The target was an SEC-C motif-containing protein from Nonomuraea.

Target sequence (residues given without a prefix): MQEWEPYVQYGMLRVRETSCCGEYEWCCEGGLYFVLRHNGEGYEATPRRRYADARPVWEALIRTHRHTFSR

Starting antibody Fv (heavy chain H: and light chain L:, each numbered sequentially): VH: QVQLVQSGAEVKKPGSSVKVSCKASGGSFTSSGIQFSWVRQAPGQGLEWMGGIHPLLGTTNYAQKFQGRVTITADESTSTAYMELSSLRSEDTAVYYCARHDELGDTQVWGQGTTVTVSS VL: DIQMTQSPSSVSTSVGDRVTITCRASQDISDYLAWYQQKPGKAPKLLIYDADSLQSGVPSRFSGSGSGTDFTLTISTLQPEDFATYYCQQEYSIPPTFGGGTKVDIK

Co-folded model of the target and the binder:
């Protein structure tokens, strides 16, 4: 089960990739990476980690998140 | 093509406030990759970042120098970003630019600039 | 705040010359550095982002290099339209600070 926390911006937000329906965003701030989502009430993020530690989280989320709608 | 059109030049007295608008056309205003920033340039001087807003996330950030004097907002219904600077001083005389950053499209668009003159 | 030291502050040069401008950050900013061109009375124009990525529509005579703290903008063969002031900006942390600028003038 992936842990999510309320998003608080600490650096220059960079949105690098988005999932097919826009549910998840692959983001970084100052060299730390995380996934961003909207939970219906506000934005949540996965813990900020170095690329190698964060990338598997993103890959797992988009792999299990399948839609016929893209973009 | 995205365009940013800023409000017109202003002459202000010390101690007053100014609110500059930046209307965006031809692109998304609130997509996750879209952010607006405000940059000023005093006569003969370099560029100075003041603050920015991520309209979708609703987050704002300010340079410490302007914290407490600057307020940046966005109105999705009019596709317009705003910057308000209060307690104006003569050293706030500058051209004020808005810029739209599209992180996913790797593009950047600037407004034409708004001259604010603060004089007694 | 991250200090960006840009040098030289100005250079007098001729069409066809190679021009090199440097920017040094007070701390490691990875490759999160942009280069801008500004002509009098105009808004800045993005040339290079992420240290070495050429913005769409920018001529290939412009190039960027560096990572960490030391960065370089190069104009390989200066054209008449390249006389302008150039700025670096770090985009690693808030506030994303600019360098002091380099004015490239005709000799």
């Amino acid at each position: 089960m992936q842990e999510w926390e309320p998003y608080v911006q600490y650096g220059m937000l960079r949105v690098r990739e988005t999932s097919c329906c826009g549910e998840y965003e692959w983001c970084c701030e100052g060299g730390l990476y995380f996934v961003l989502r909207h939970n219906g009430e506000g934005y949540e993020a996965t813990p900020r980690r170095r690329y190698a530690d964060a990338r598997p989280v993103w890959e797992a989320l988009i792999r299990t998140h399948r839609h016929t709608f893209s973009r | 093509q995205v365009q940013l059109v800023q409000s017109g030049a202003e002459v202000k007295k010390p101690g007053s406030s100014v609110k500059v608008s930046c209307k965006a056309s031809g692109g998304s205003f609130t997509s996750s990759g879209i952010q607006f920033s405000w940059v000023r340039q005093a006569p003969g001087q370099g560029l100075e970042w003041m603050g920015g807003i991520h309209p979708l996330l609703g987050t704002t950030n300010y340079a410490q120098k302007f914290q407490g004097r600057v307020t940046i907002t966005a109105d999705e219904s009019t596709s317009t970003a705003y910057m308000e600077l209060s307690s104006l001083r003569s050293e706030d005389t500058a051209v004020y630019y808005c810029a739209r950053h599209d992180e996913l499209g790797d593009t950047q668009v600037w407004g034409q600039g708004t001259t604010v003159t603060v004089s007694s | 705040d991250i200090q960006m030291t840009q040098s030289p502050s100005s250079v007098s040069t001729s069409v066809g010359d190679r021009v090199t401008i440097t920017c040094r950050a007070s701390q490691d900013i990875s490759d999160y550095l942009a280069w801008y061109q500004q002509k009098p009375g105009k808004a800045p124009k993005l040339l290079i982002y992420d240290a070495d990525s050429l913005q769409s529509g920018v001529p290939s005579r412009f190039s960027g290099s560096g990572s960490g703290t030391d960065f370089t903008l190069t104009i390989s063969t200066l054209q008449p339209e390249d006389f302008a002031t150039y700025y670096c900006q770090q985009e690693y942390s808030i506030p994303p600070t600019f360098g002091g600028g380099t004015k490239v003038d005709i000799k």

All structures were computed, and every change in binding reflects how a prediction model rated the variant's interface, not a measurement.

The interaction between the target and the H:L57I/H:E103F variant was predicted to benefit. In CDR-H2, isoleucine lay against Y7, L36 and Y43, just as leucine had. In CDR-H3, glutamate had only grazed L13, R14 and V15, whereas phenylalanine packed against M12 and R14. Nearby H:T59 also settled against Y7 and Q9, and L:Y32 gained a hydrogen bond to Y33. Replacing a poorly engaged charge with a ring that can cover methionine and arginine plausibly helped, although the mutations were not tested separately. Both were carried forward, and this variant became the parent.

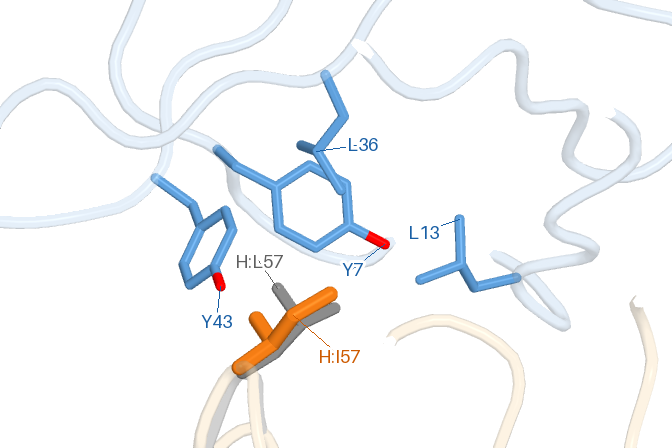
H:L57I beside Y7, L13, L36 and Y43, with the old side chain in gray, the new one in orange and target residues in blue. Here and below, any dashes link polar atoms that lie close in one sampled model; only those that persist from model to model count as bonds in the text.

In the H:I57E variant, the modelled bond with the target was far weaker than in the parent. Isoleucine had rested on the largely nonpolar patch of Y7, L36 and Y43. With glutamate, the model could not place the binder reliably, so no new contacts could be read. Burying a carboxylate against such a patch would cost hydration without supplying a countercharge, a likely reason for the drop. H:I57 was retained.

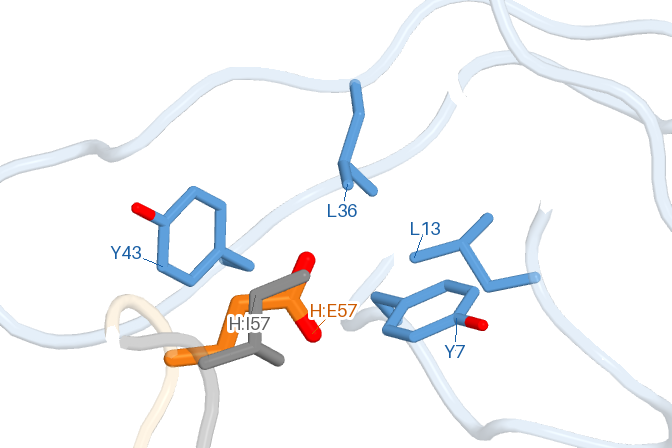
H:I57E with target residues Y7, L13, L36 and Y43.

With H:L56S and H:L104Y introduced, the predicted affinity of the binder for the target fell. In CDR-H2, serine exchanged leucine's packing on Y43 for a hydrogen bond to it. In CDR-H3, tyrosine covered the same V15, R16 and E17 as leucine, reaching nothing new despite its size. The light chain gained some contacts, but L:I94 slipped off M12 and H:S32 stopped packing against E25. Lost nonpolar cover on Y43 or extra bulk along the strand could have been responsible. Neither mutation was kept.

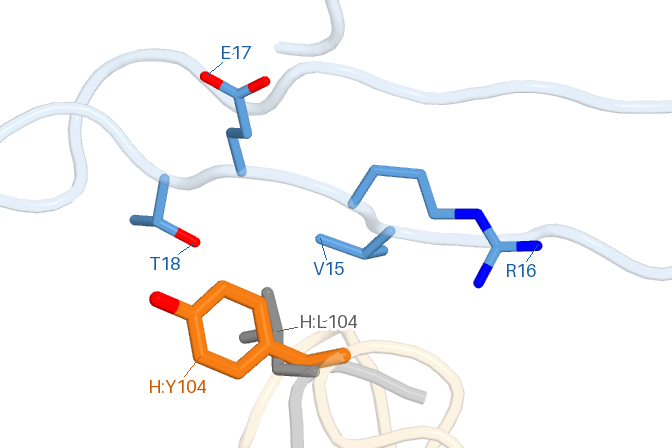
H:L104Y with target residues V15, R16, E17 and T18.

The H:I57S/L:I94F variant was classified by the prediction as strongly affinity-reducing. The parent's isoleucines had covered separate sites, H:I57 on Y7, L36 and Y43, and L:I94 of CDR-L3 on Q9, G11 and M12. The variant gave no dependable binding geometry. Serine may have been too small and polar for the first site, or phenylalanine too bulky for the second. The parent stayed unchanged.

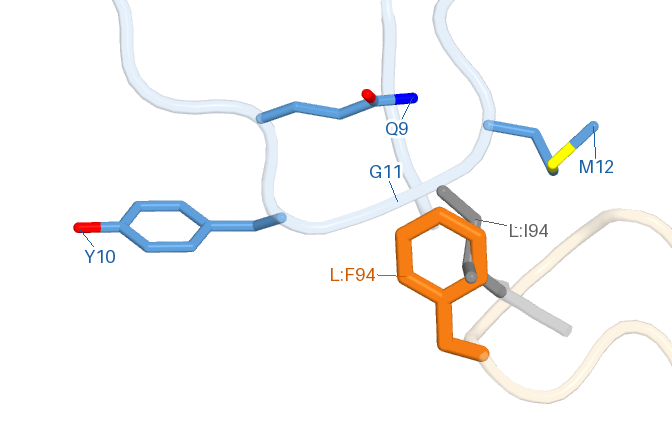
L:I94F with target residues Q9, Y10, G11 and M12.

With L:I94W applied, binding to the target was predicted to be reduced. Tryptophan packed against Y10, G11 and M12 and hydrogen-bonded to the backbone of Y10 and G11, giving up isoleucine's contact with Q9. Elsewhere, H:I57 lost L36, H:T59 lost Y7 and H:S32 no longer packed on E25. The large ring may have won its local contacts by shifting the heavy chain out of its fit. L:I94 was kept.

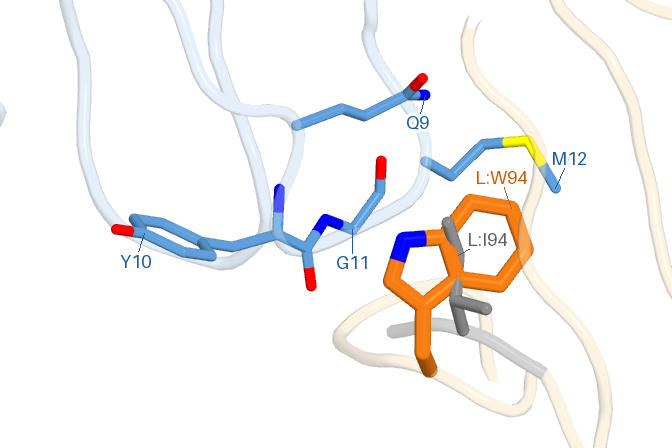
L:I94W with target residues Q9, Y10, G11 and M12.

The computed interaction between the target and the L:P96A variant was essentially unaffected. Proline in CDR-L3 had packed against M12, which the smaller alanine scarcely reached. That contact seemed dispensable, perhaps because H:F103 and L:I94 also covered the methionine. With no gain, the mutation was set aside.

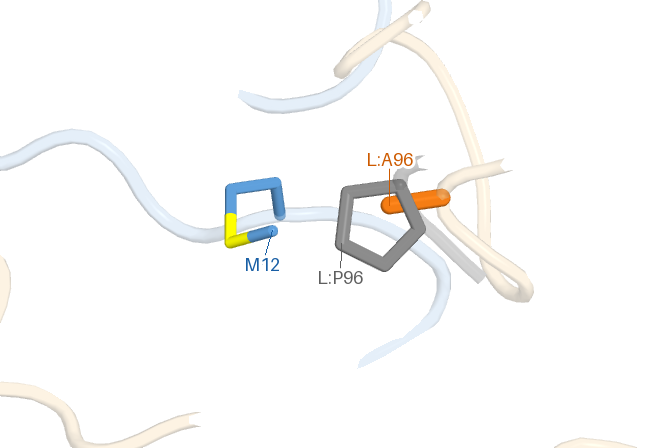
L:P96A with target residue M12.

In the H:I57L/H:F103Q variant, the predicted bond with the target was about as strong as in the parent. The restored leucine packed only on Y43. Glutamine gave up the ring's contact with M12, but still lay against R14 and hydrogen-bonded to the backbone of L13 and V15. This variant differed from the starting design only in having glutamine for glutamate at H:103, which suggested that shedding that charge mattered more than adding a ring. Unlike a carboxylate, an amide can donate hydrogen bonds to backbone carbonyls. The parent kept H:I57 and H:F103.

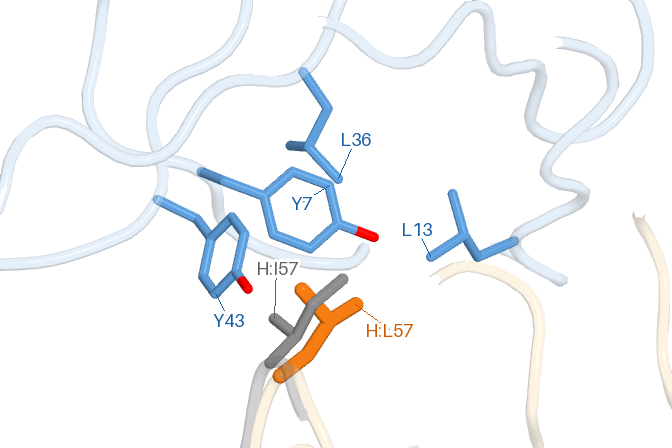
H:I57L with target residues Y7, L13, L36 and Y43.

With H:F36I and H:H54L introduced, the modelled affinity held steady. Position H:36 in CDR-H1 had no consistent contact with the target as either residue. In CDR-H2, histidine had merely brushed L13, while leucine packed against Y7, Q9 and L13. However, H:I57 lost L36, and H:T59 lost both its packing on Y7 and its hydrogen bond to Q9. The loop appeared to have redistributed its contacts without net gain, and neither mutation was adopted.

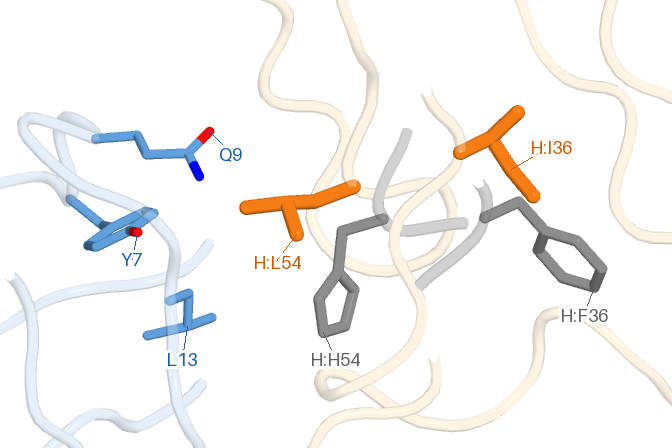
H:H54L and H:F36I with target residues Y7, Q9 and L13.

The prediction classed H:G33D as affinity-reducing. Glycine and aspartate at this CDR-H1 position both made only glancing contact with V15, so local contacts did not explain the result. Packing was lost in CDR-H2, between H:I57 and L36 and between H:T59 and both Y7 and Q9. Aspartate may have restricted a backbone that needed glycine's freedom, or brought an unpaired charge close to valine. Glycine stayed.

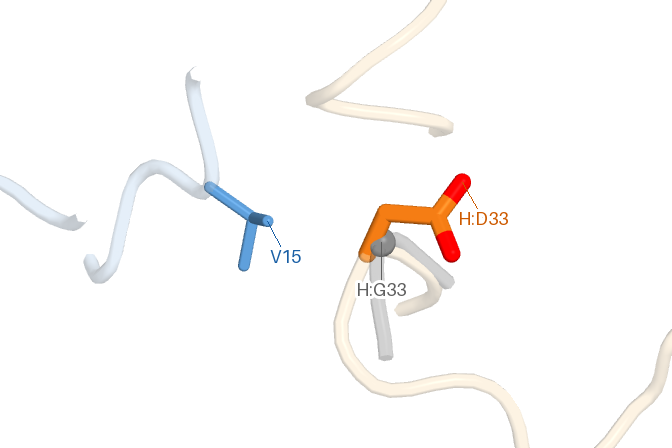
H:G33D with target residue V15.

With L:Y32I and L:E91F applied, binding was predicted to be greatly enhanced. In CDR-L1, isoleucine preserved tyrosine's packing on R14 and G30 but not its hydrogen bond to Y33. In CDR-L3, phenylalanine gave up glutamate's salt bridge with R14 and packed against M12. Nonpolar enclosure of the methionine may have been worth more than a salt bridge that required partly dehydrating a carboxylate, especially as L:D50 also paired with R14. The credit could not be divided between the mutations, and both entered the new parent.

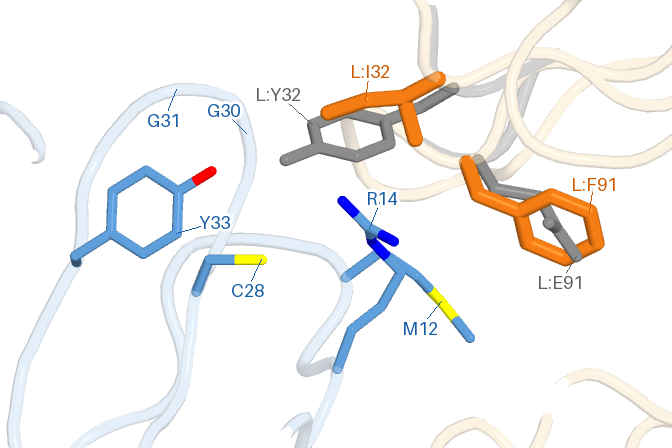
L:Y32I and L:E91F with target residues M12, R14, C28, G30, G31 and Y33.

The interaction between the target and the L:Y92F/L:S93P variant was predicted to suffer badly. L:Y92 had packed on G30 and G31, with a hydrogen bond from its own backbone to that of G30. Phenylalanine lost this bond and lay against Y10, E29 and G30. Proline packed on Y10, where serine had only grazed M12. Across the interface, H:T59 lost its hold on Q9 and H:I57 left Y7. Since proline restricts backbone geometry, a reshaped CDR-L3 was a plausible cause, though not an isolated one. Both mutations were dropped.

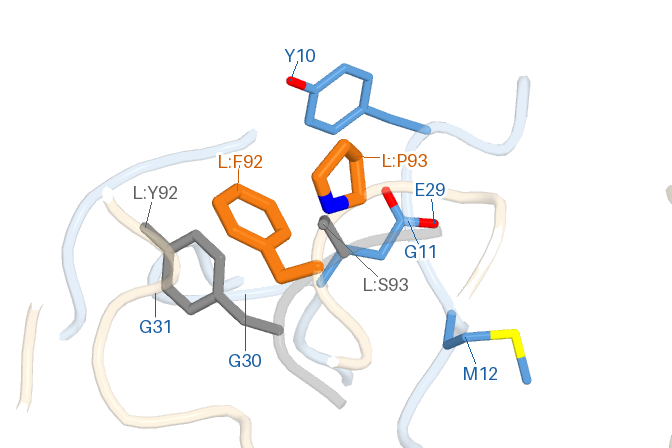
L:Y92F and L:S93P with target residues Y10, G11, M12, E29, G30 and G31.

In the H:S32G/L:Y92M variant, the computed bond with the target was weaker than in the parent. Serine in CDR-H1 had packed against and hydrogen-bonded to E25, which glycine, lacking a hydroxyl, hardly touched. Methionine still covered G30 and G31, but the backbone hydrogen bond to G30 disappeared, as did the packing of L:I32 on that residue. Either lost hydrogen bond could have contributed, and the parent was retained.

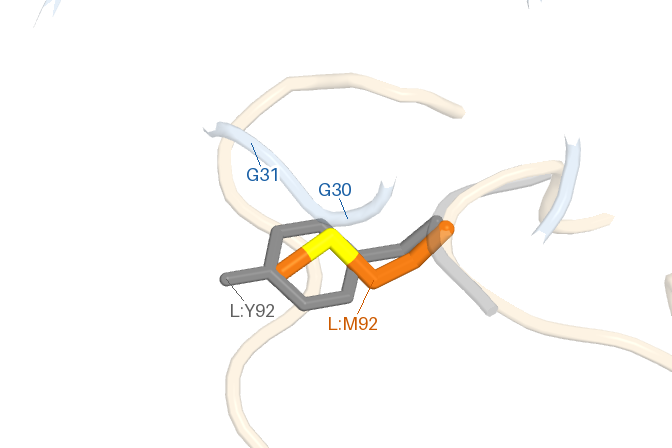
L:Y92M with target residues G30 and G31.

With L:D50Y and L:Y92F introduced, the predicted affinity fell. Aspartate in CDR-L2 had formed salt bridges with R14 and R16. Tyrosine hydrogen-bonded to both and packed on R16, but could not offset their charge. Phenylalanine at L:92 this time preserved the packing on G30 and G31 and the backbone hydrogen bond, although L:I32 lost G30. The missing negative charge was therefore the likelier cause. Neither mutation was carried forward.

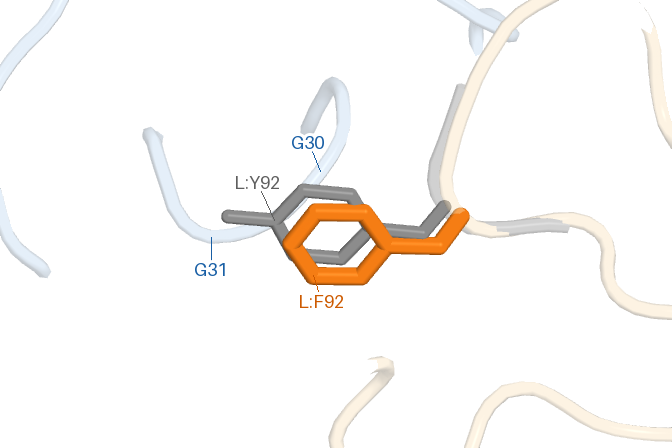
L:Y92F with target residues G30 and G31.

H:L104I was classified as affinity-enhancing in the model. Isoleucine maintained leucine's packing along V15, R16 and E17 and also reached T18. Its compact, β-branched shape may have fitted this strand better than leucine or the tyrosine tried earlier. The gain came even though H:I57 lost Y7 and H:T59 lost its contacts with Q9, suggesting that these were not essential. This variant became the parent.

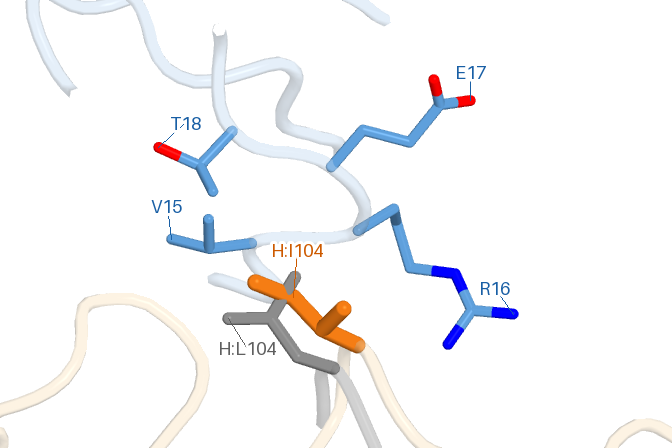
H:L104I with target residues V15, R16, E17 and T18.

With H:N61D and H:D106E applied, binding was expected to be reduced. Aspartate in CDR-H2 kept asparagine's hydrogen bond to Q9, and glutamate in CDR-H3 kept aspartate's salt bridge with R16, so the contacts offered no explanation. An added charge beside a neutral partner, or a longer and more flexible acid, might have carried a cost. Both were discarded.

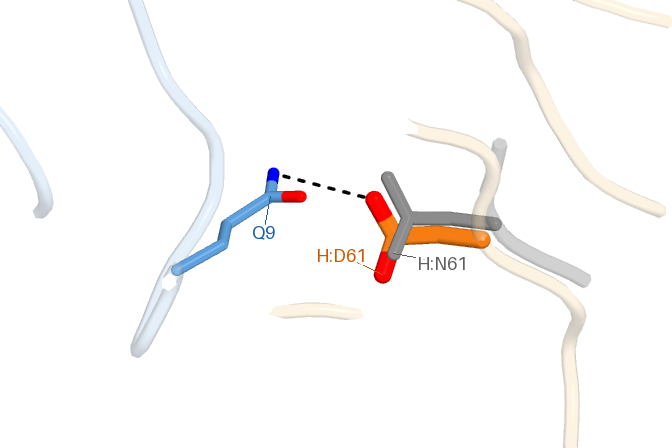
H:N61D with target residue Q9.

The best design overall carried H:L57I, H:E103F, H:L104I, L:Y32I and L:E91F. It was predicted to bind far better than the starting design, with a confidently modelled interface.

Final sequence: VH: QVQLVQSGAEVKKPGSSVKVSCKASGGSFTSSGIQFSWVRQAPGQGLEWMGGIHPLIGTTNYAQKFQGRVTITADESTSTAYMELSSLRSEDTAVYYCARHDFIGDTQVWGQGTTVTVSS VL: DIQMTQSPSSVSTSVGDRVTITCRASQDISDILAWYQQKPGKAPKLLIYDADSLQSGVPSRFSGSGSGTDFTLTISTLQPEDFATYYCQQFYSIPPTFGGGTKVDIK

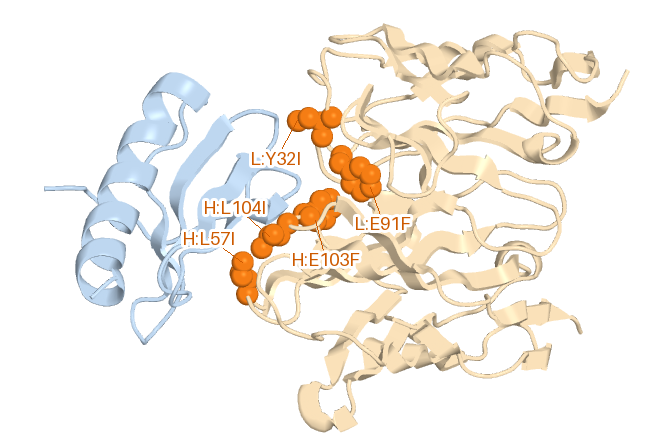
The whole final complex, with the target in pale blue, the binder in pale orange and side chains that differ from the start as orange spheres.

Taken together, the predictions favored nonpolar cover along the target's stretch from G11 to T18, with acidic partners for its arginines. The best design placed H:F103, L:F91 and L:I94 around M12, L:I32 against R14 and G30, and H:I104 along V15 to T18. Neutral glutamine also appeared to serve at H:103. L:D50 paired with R14 and R16, and H:D106 with R16, while the salt bridge from L:91 could be given up. Y43 was best met by aliphatic side chains at H:56 and H:57. Hydrogen bonds from H:S32 to E25, H:Q35 to the L13 backbone, H:N61 to Q9 and the L:Y92 backbone to G30 completed the interface.

The predictions disfavored acids at H:57, H:33 and apparently H:103, and tryptophan at L:94. Less certainly, because they were tested only in pairs, they argued against serine at H:56 or H:57, phenylalanine at L:94, tyrosine at H:104, proline at L:93, replacing H:S32, L:D50 or L:Y92, and combining H:N61D with H:D106E.